Engineer: What surface of the energy transducer TonB from Algoriphagus does this 82-residue minibinder cover?

The target is: MISIDINTTETTEIPEVIISDDPPIIDKAEEIMDFTEVQASFKGGMEAWYEYLRKNLKYPSQAKRMGIEGVVLIRFVVNKDGSVQDVEVVRPLGGGCDEVAKEVIENSPEWTPGKMGGRPVRSRMVIPIRFKLQ

The starting binder is: QEEEEEEFELEFIALIRWFYWMMEADEEEEDGDEFARELMEEMEELFEELEEFMEENPGERGRIYRPEFERLRRLLEAARRR

A model of the two together, with the target as the first chain:
């Protein structure tokens, strides 16, 4: 029996296979969860997160000169081991802020992974990075 | 189309969960020091972002999440109190 592969296959006997051109889904260990019972978090809590930002987030010179301030929204994945990947700017601010915000996430230390059923999973986060003058 | 709506919804939910984490951290700081004040400013800024998300999606999705958004507003107002 040929399984359905991607959106080009037209079989009426449909096993629960994926729509992509990938092979059938193998397990949930590789999935990226958009919702988890326990959210991924920065080790040391929110105070540690803002201390990290204080030390590592640099205000771009161009943004300072232009008076640009506001919030950059960053989306990224926290892996089961706490490493981050797939860092993406969701809402840009400009003036070089987007690159700096992306870089500080990419270089962040290990996070505590999100959990489902008490076990760590890969999960997606969206967080704000604020640029305020003074 | 439907995928864009799902992505927006997932991003909105993720920001709400981050907001709740900030609220929990703020309550832990109850001593009213410099970090607590900084955190309040961060929460207010994020709340403005959430308002914009709601305004950009006024139809059915905006209606679904309005009760949670209004709950966040009340929590933020309560957190501002001395």
């Amino acid at each position: 029996m040929i399984s359905i592969d991607i959106n080009t296959t037209e079989t009426t006997e449909i096993p629960e296979v994926i729509i992509s051109d990938d092979p059938p889904i193998i397990d949930k260990a590789e999935e990226i969860m958009d919702f988890t019972e326990v959210q991924a978090s920065f080790k040391g809590g929110m105070e540690a997160w803002y201390e990290y930002l204080r030390k590592n987030l640099k205000y771009p010179s161009q943004a300072k000169r232009m008076g640009i301030e506001g919030v950059v929204l960053i989306r990224f994945v926290v892996n089961k081991d706490g490493s981050v990947q797939d860092v993406e700017v969701v809402r840009p601010l400009g003036g070089g802020c987007d690159e700096v915000a992306k870089e500080v996430i990419e270089n962040s230390p290990e996070w505590t992974p999100g959990k489902m059923g008490g076990r760590p999973v890969r999960s997606r986060m969206v967080i704000p990075i604020r640029f305020k003058l003074q | 189309q439907e995928e864009e709506e799902e992505e927006f919804e997932l991003e909105f939910i993720a920001l709400i969960r981050w907001f709740y984490w900030m609220m929990e951290a703020d309550e832990e700081e109850e001593d009213g020091d410099e970090f607590a004040r900084e955190l309040m400013e961060e929460m207010e800024e994020l709340f403005e972002e959430l308002e914009e998300f709601m305004e950009e999606n006024p139809g059915e999705r905006g209606r679904i999440y309005r009760p949670e958004f209004e709950r966040l507003r009340r929590l933020l107002e309560a957190a501002r109190r001395r």

Analyst: It covers a hydrophobic patch running from the target's helical M46, W49 and Y50 to strand residues V71, L73 and M125 through P128. The target's D34 to Q39 loop and its R54, R75, R91 and R130 line the edges. Nothing here is measured: all structures and binding outcomes are computed predictions. Each candidate is compared with the parent, the best design so far.

Engineer: What are L15I and W18N likely to do to binding?

Analyst: Likely diminish it greatly. In the binder's first helix, L15 touches target L73 and V126, while W18 nestles among target M46, W49, W111, M125, I127 and P128. A small, polar asparagine probably cannot fill that site, but the candidate has no reliable placement, and the edits aren't separated.

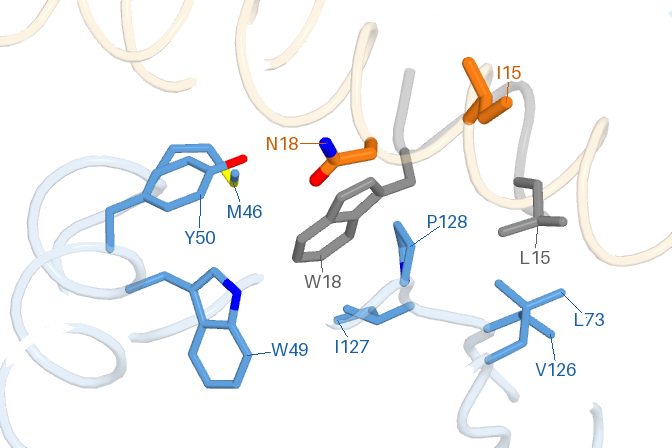
W18N and L15I, with old side chains gray and new ones orange, near target M46, W49, L73 and P128 in blue. Here and below, any dashes link polar atoms that lie close in one sampled model; a bond that most other predictions lack is treated as absent in the text.

Engineer: Briefly, how do R17Q and E38D change binding?

Analyst: They severely erode predicted binding. Binder R17 hydrogen-bonds to target T36, including its backbone, and E38 in the second helix pairs with target R54. The shorter replacements may not reach, though the modelled complex is too uncertain to tell.

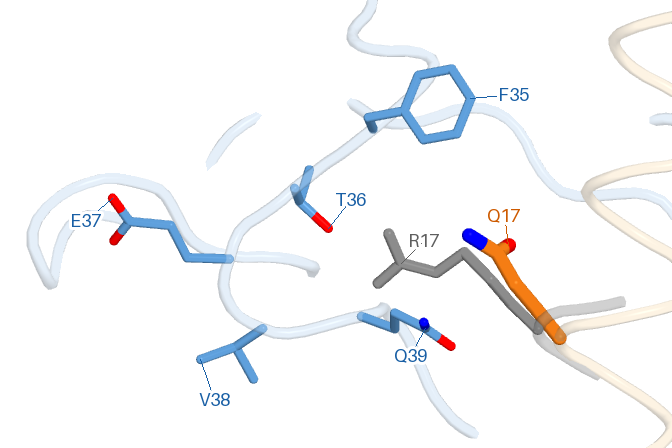
R17Q beside the target loop from F35 to Q39.

Engineer: What would you anticipate from R17Y, E42V and E52H?

Analyst: A steep predicted decline, with no dependable pose. The binder gives up the arginine that holds target T36 and the E42 salt bridge to target R130. Those losses plausibly matter more than changing E52, which only grazes target R91.

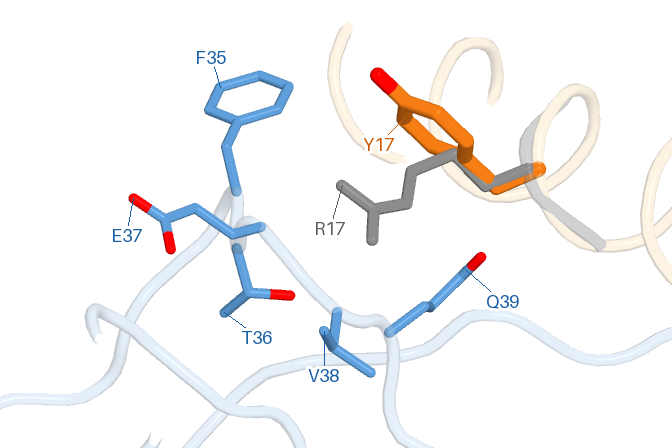
R17Y with target T36, E37 and Q39.

Engineer: Do E45F and F53P reduce binding?

Analyst: No, predicted binding holds, and the parent stays. Binder F45 lies against target V71 and R130, as the glutamate does, and adds G70. P53 loses a faint contact with target R91. Proline can disrupt a helix, so a gain and a loss might cancel, or both edits might be neutral.

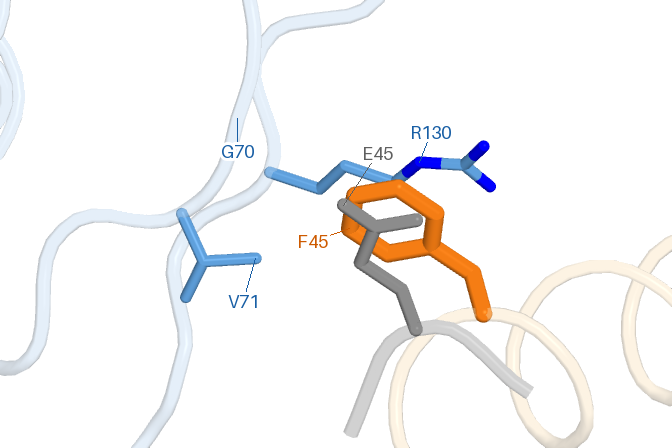
E45F with target G70, V71 and R130.

Engineer: Does combining E7L, L15R and M22L improve binding, or is it a liability?

Analyst: It's a major predicted liability. In the parent, E7 pairs with target R75, L15 meets target L73 and V126, and M22 touches target M46. The new contacts are unresolved, but losing a salt bridge while pushing a charge into a hydrophobic patch could explain it.

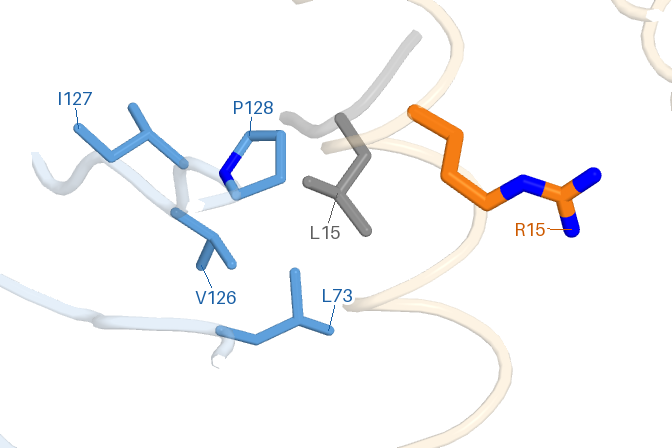
L15R with target L73, V126, I127 and P128.

Engineer: What's W18I alone likely to do?

Analyst: Likely diminish binding sharply, leaving no credible bound arrangement. This isolates binder position 18. Isoleucine is hydrophobic too, so the site between target M46, W49 and I127 seems to need the size and shape of tryptophan's ring.

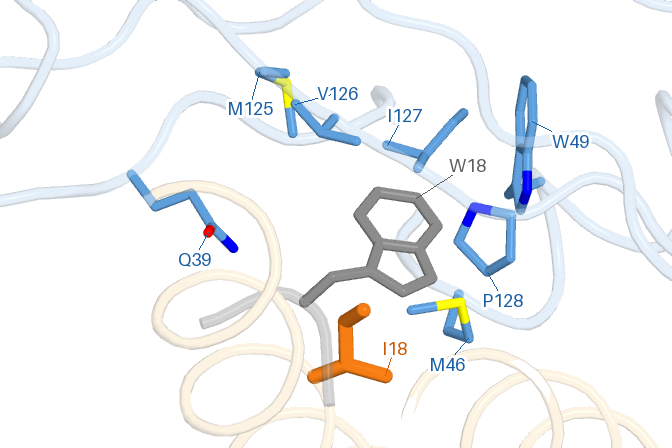
W18I, overlaid on the parent's pose, with target M46, W49, I127 and P128.

Engineer: How do L10M, A25R and E42L change binding?

Analyst: They erode it heavily in the prediction, and their contacts can't be placed. Binder L10 rests against target D34, and A25 against target M46, where arginine may be too bulky. Leucine at 42 cannot keep the salt bridge to target R130.

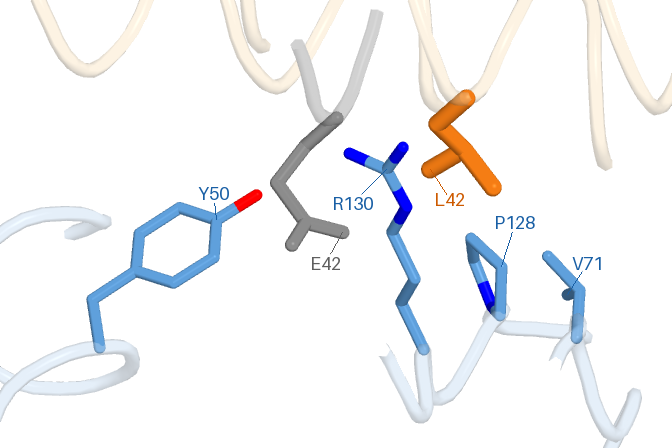
E42L with target Y50, V71, P128 and R130.

Engineer: What outcome would you expect with F35Y and E42T?

Analyst: A large predicted decline, without a trustworthy pose. The binder's F35 sits against target M46, E47 and Y50, where an added hydroxyl may fit poorly. Threonine at 42 also removes the charge facing target R130, so either edit could be responsible.

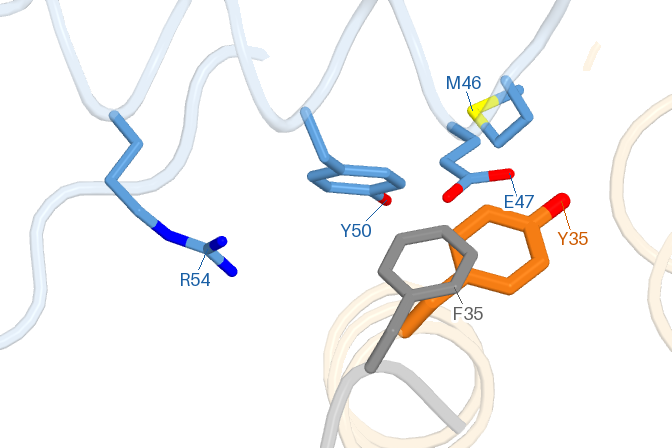
Binder F35Y with target M46, E47, Y50 and R54.

Engineer: Do L10Y, R17D and W18M reduce binding?

Analyst: Yes, predicted binding drops greatly, and the placement is uncertain. Tyrosine adds bulk beside target D34, aspartate puts a negative charge by that same acidic loop, and methionine replaces the broad tryptophan ring. This fits the other results at binder 17 and 18 without isolating either.

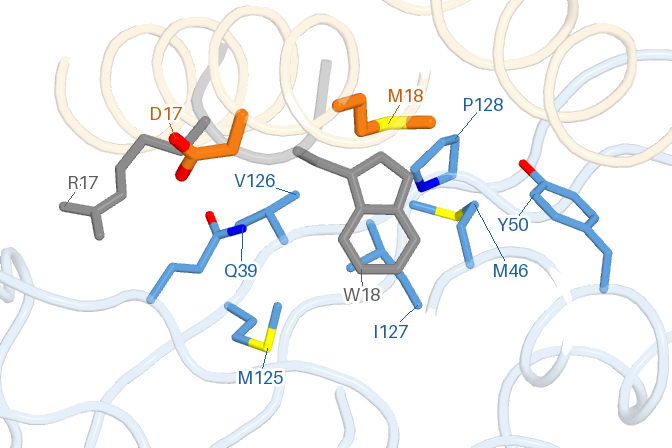
W18M and R17D, overlaid on the parent's pose, with target Q39, M46, M125 and I127.

Engineer: Are E11I, R17Q and F69Y an improvement or a liability?

Analyst: A serious predicted liability, with no settled complex. Binder E11 pairs with target R75 in the parent, while F69 in the third helix has no lasting target contact. Every candidate replacing R17 fares badly, suggesting its hydrogen bonds matter, though each carries other edits.

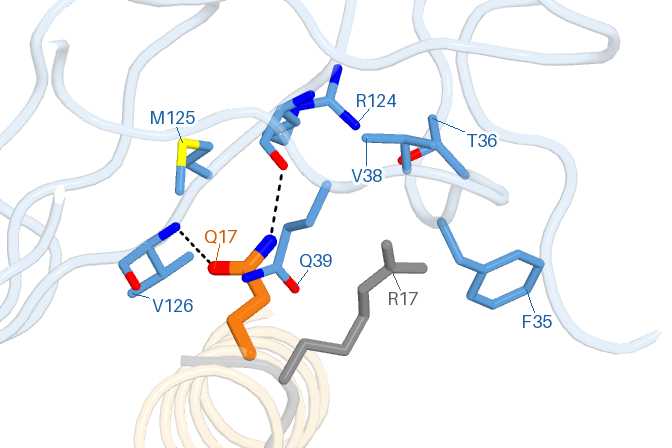
R17Q with target T36, Q39, R124 and M125.

Engineer: What are F35H, E42Q and E49D likely to do?

Analyst: Likely diminish binding. Histidine offers target M46 and Y50 a more polar ring, glutamine removes the charge facing target R130, and aspartate shortens the reach toward target R91. These are inferences from the parent, since the candidate's own pose is unreliable.

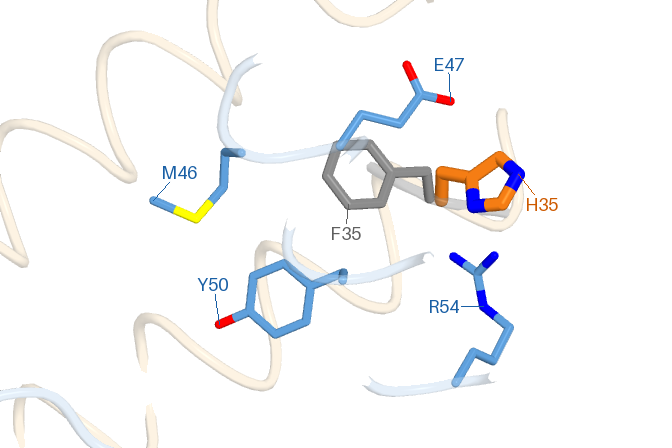
Binder F35H, overlaid on the parent's pose, with target M46, E47 and Y50.

Engineer: How does E11T change binding?

Analyst: It boosts predicted binding, and this candidate becomes the parent. A salt bridge to target R75 gives way to light contact with target R75, V90 and V126. Those contacts don't readily explain the gain, but that salt bridge appears dispensable.

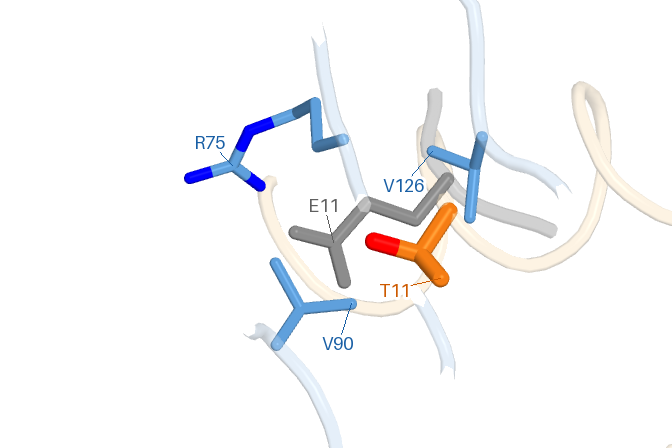
E11T with target R75, V90 and V126.

Engineer: What would you anticipate from adding A14S, E29M and E34D?

Analyst: A predicted improvement, and all three carry forward. Binder S14 keeps alanine's contact with target V126, adds M125, and hydrogen-bonds to the V126 backbone. In the binder's loop, E29M removes a negative charge near target E47, which methionine only brushes. Binder position 34 makes no stable contact either way.

Meanwhile, binder L10 trades target F35 for R75, R124 and V126, and binder L15 loses target V126. The hydrogen bond and reduced repulsion are plausible causes, but neither is isolated.

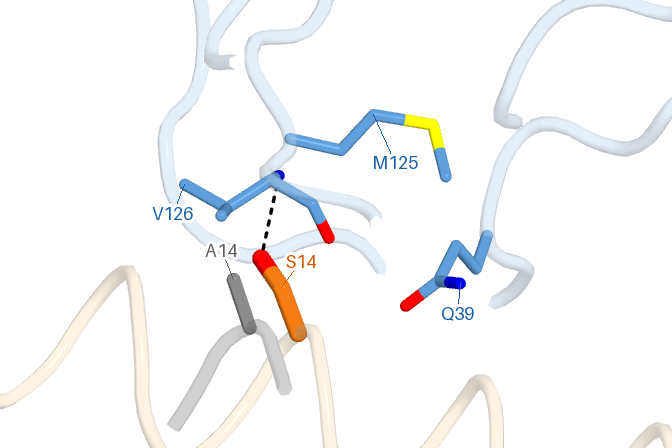
A14S with target Q39, M125 and V126.

Engineer: Does E6I reduce binding?

Analyst: No, modelled binding holds. The glutamate in the first helix has no persistent target contact, and isoleucine only skims target D34, probably too lightly to matter. The edit isn't kept.

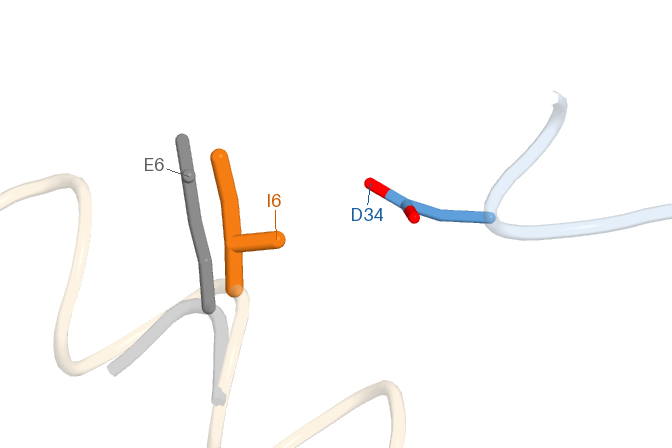
E6I with target D34.

Engineer: Do E7R, E9Y and M22A improve binding, or are they a liability?

Analyst: They're a large predicted liability. E7R turns a salt bridge with target R75 into a meeting of like charges, a likely cost. Binder Y9 loses the glutamate's contact with target F35, while A22 still touches target M46. Binder T11 gains a hydrogen bond to target R75 and M29 settles against target E47, but L10 loses target R75, R124 and V126.

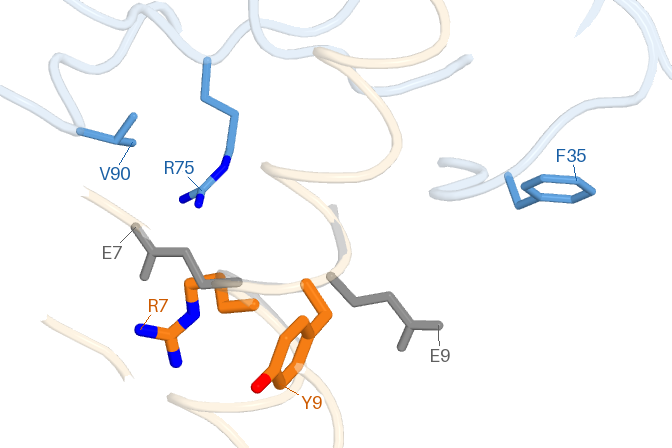
E7R and E9Y with target F35, R75 and V90.

Engineer: What are D31Q and L76F likely to do to binding?

Analyst: Likely enhance it, and both are kept. Neither binder position, 31 in a loop or 76 in the third helix, steadily touches the target before or after, so contacts don't explain this. An effect on the binder's own fold is possible.

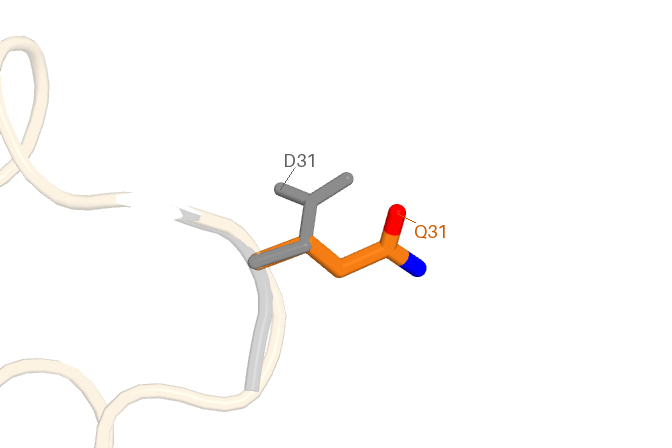
D31Q, with no target residue close enough to be drawn.

Engineer: Which design is best overall?

Analyst: The one carrying E11T, A14S, E29M, D31Q, E34D and L76F. It is predicted to bind far better than the start, with a confidently modelled interface.

Its sequence is: QEEEEEEFELTFISLIRWFYWMMEADEEMEQGDDFARELMEEMEELFEELEEFMEENPGERGRIYRPEFERLRRLFEAARRR

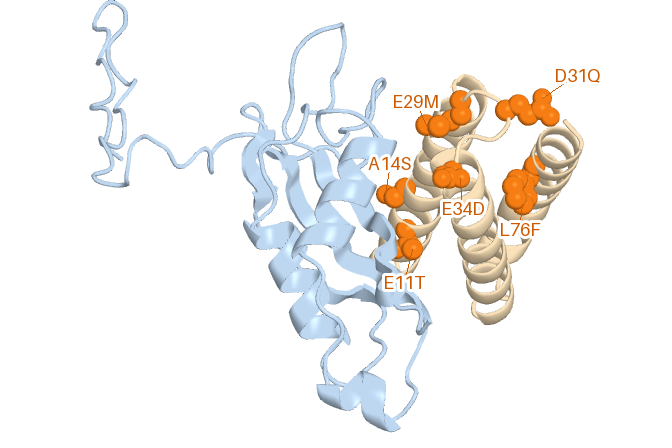
The whole final complex, with the target pale blue, the binder pale orange and side chains that differ from the start as orange spheres.

Engineer: What does this target want from a binder?

Analyst: The predictions favor an aromatic center, most clearly W18 in the site around target M46, W49 and I127. Binder W21, M22, A25 and F35 also cover target M46, while L15 and L46 meet target P128, though their individual contributions aren't established.

Around that center, they favor hydrogen-bond donors for the target's backbone: R17 for target T36 and E37, and a small serine at 14 for target V126. Acidic side chains suit the target's arginines, with binder E7 facing R75, E42 facing R130, and E49, E52 and E56 facing R91. Not every salt bridge earns its place, since threonine is favored over glutamate at binder 11.

The predictions argue against shrinking W18. Less directly, because those edits come in groups, they also argue against replacing R17 or E42, putting a charge at binder 15, or placing like charges beside target R75 and E47.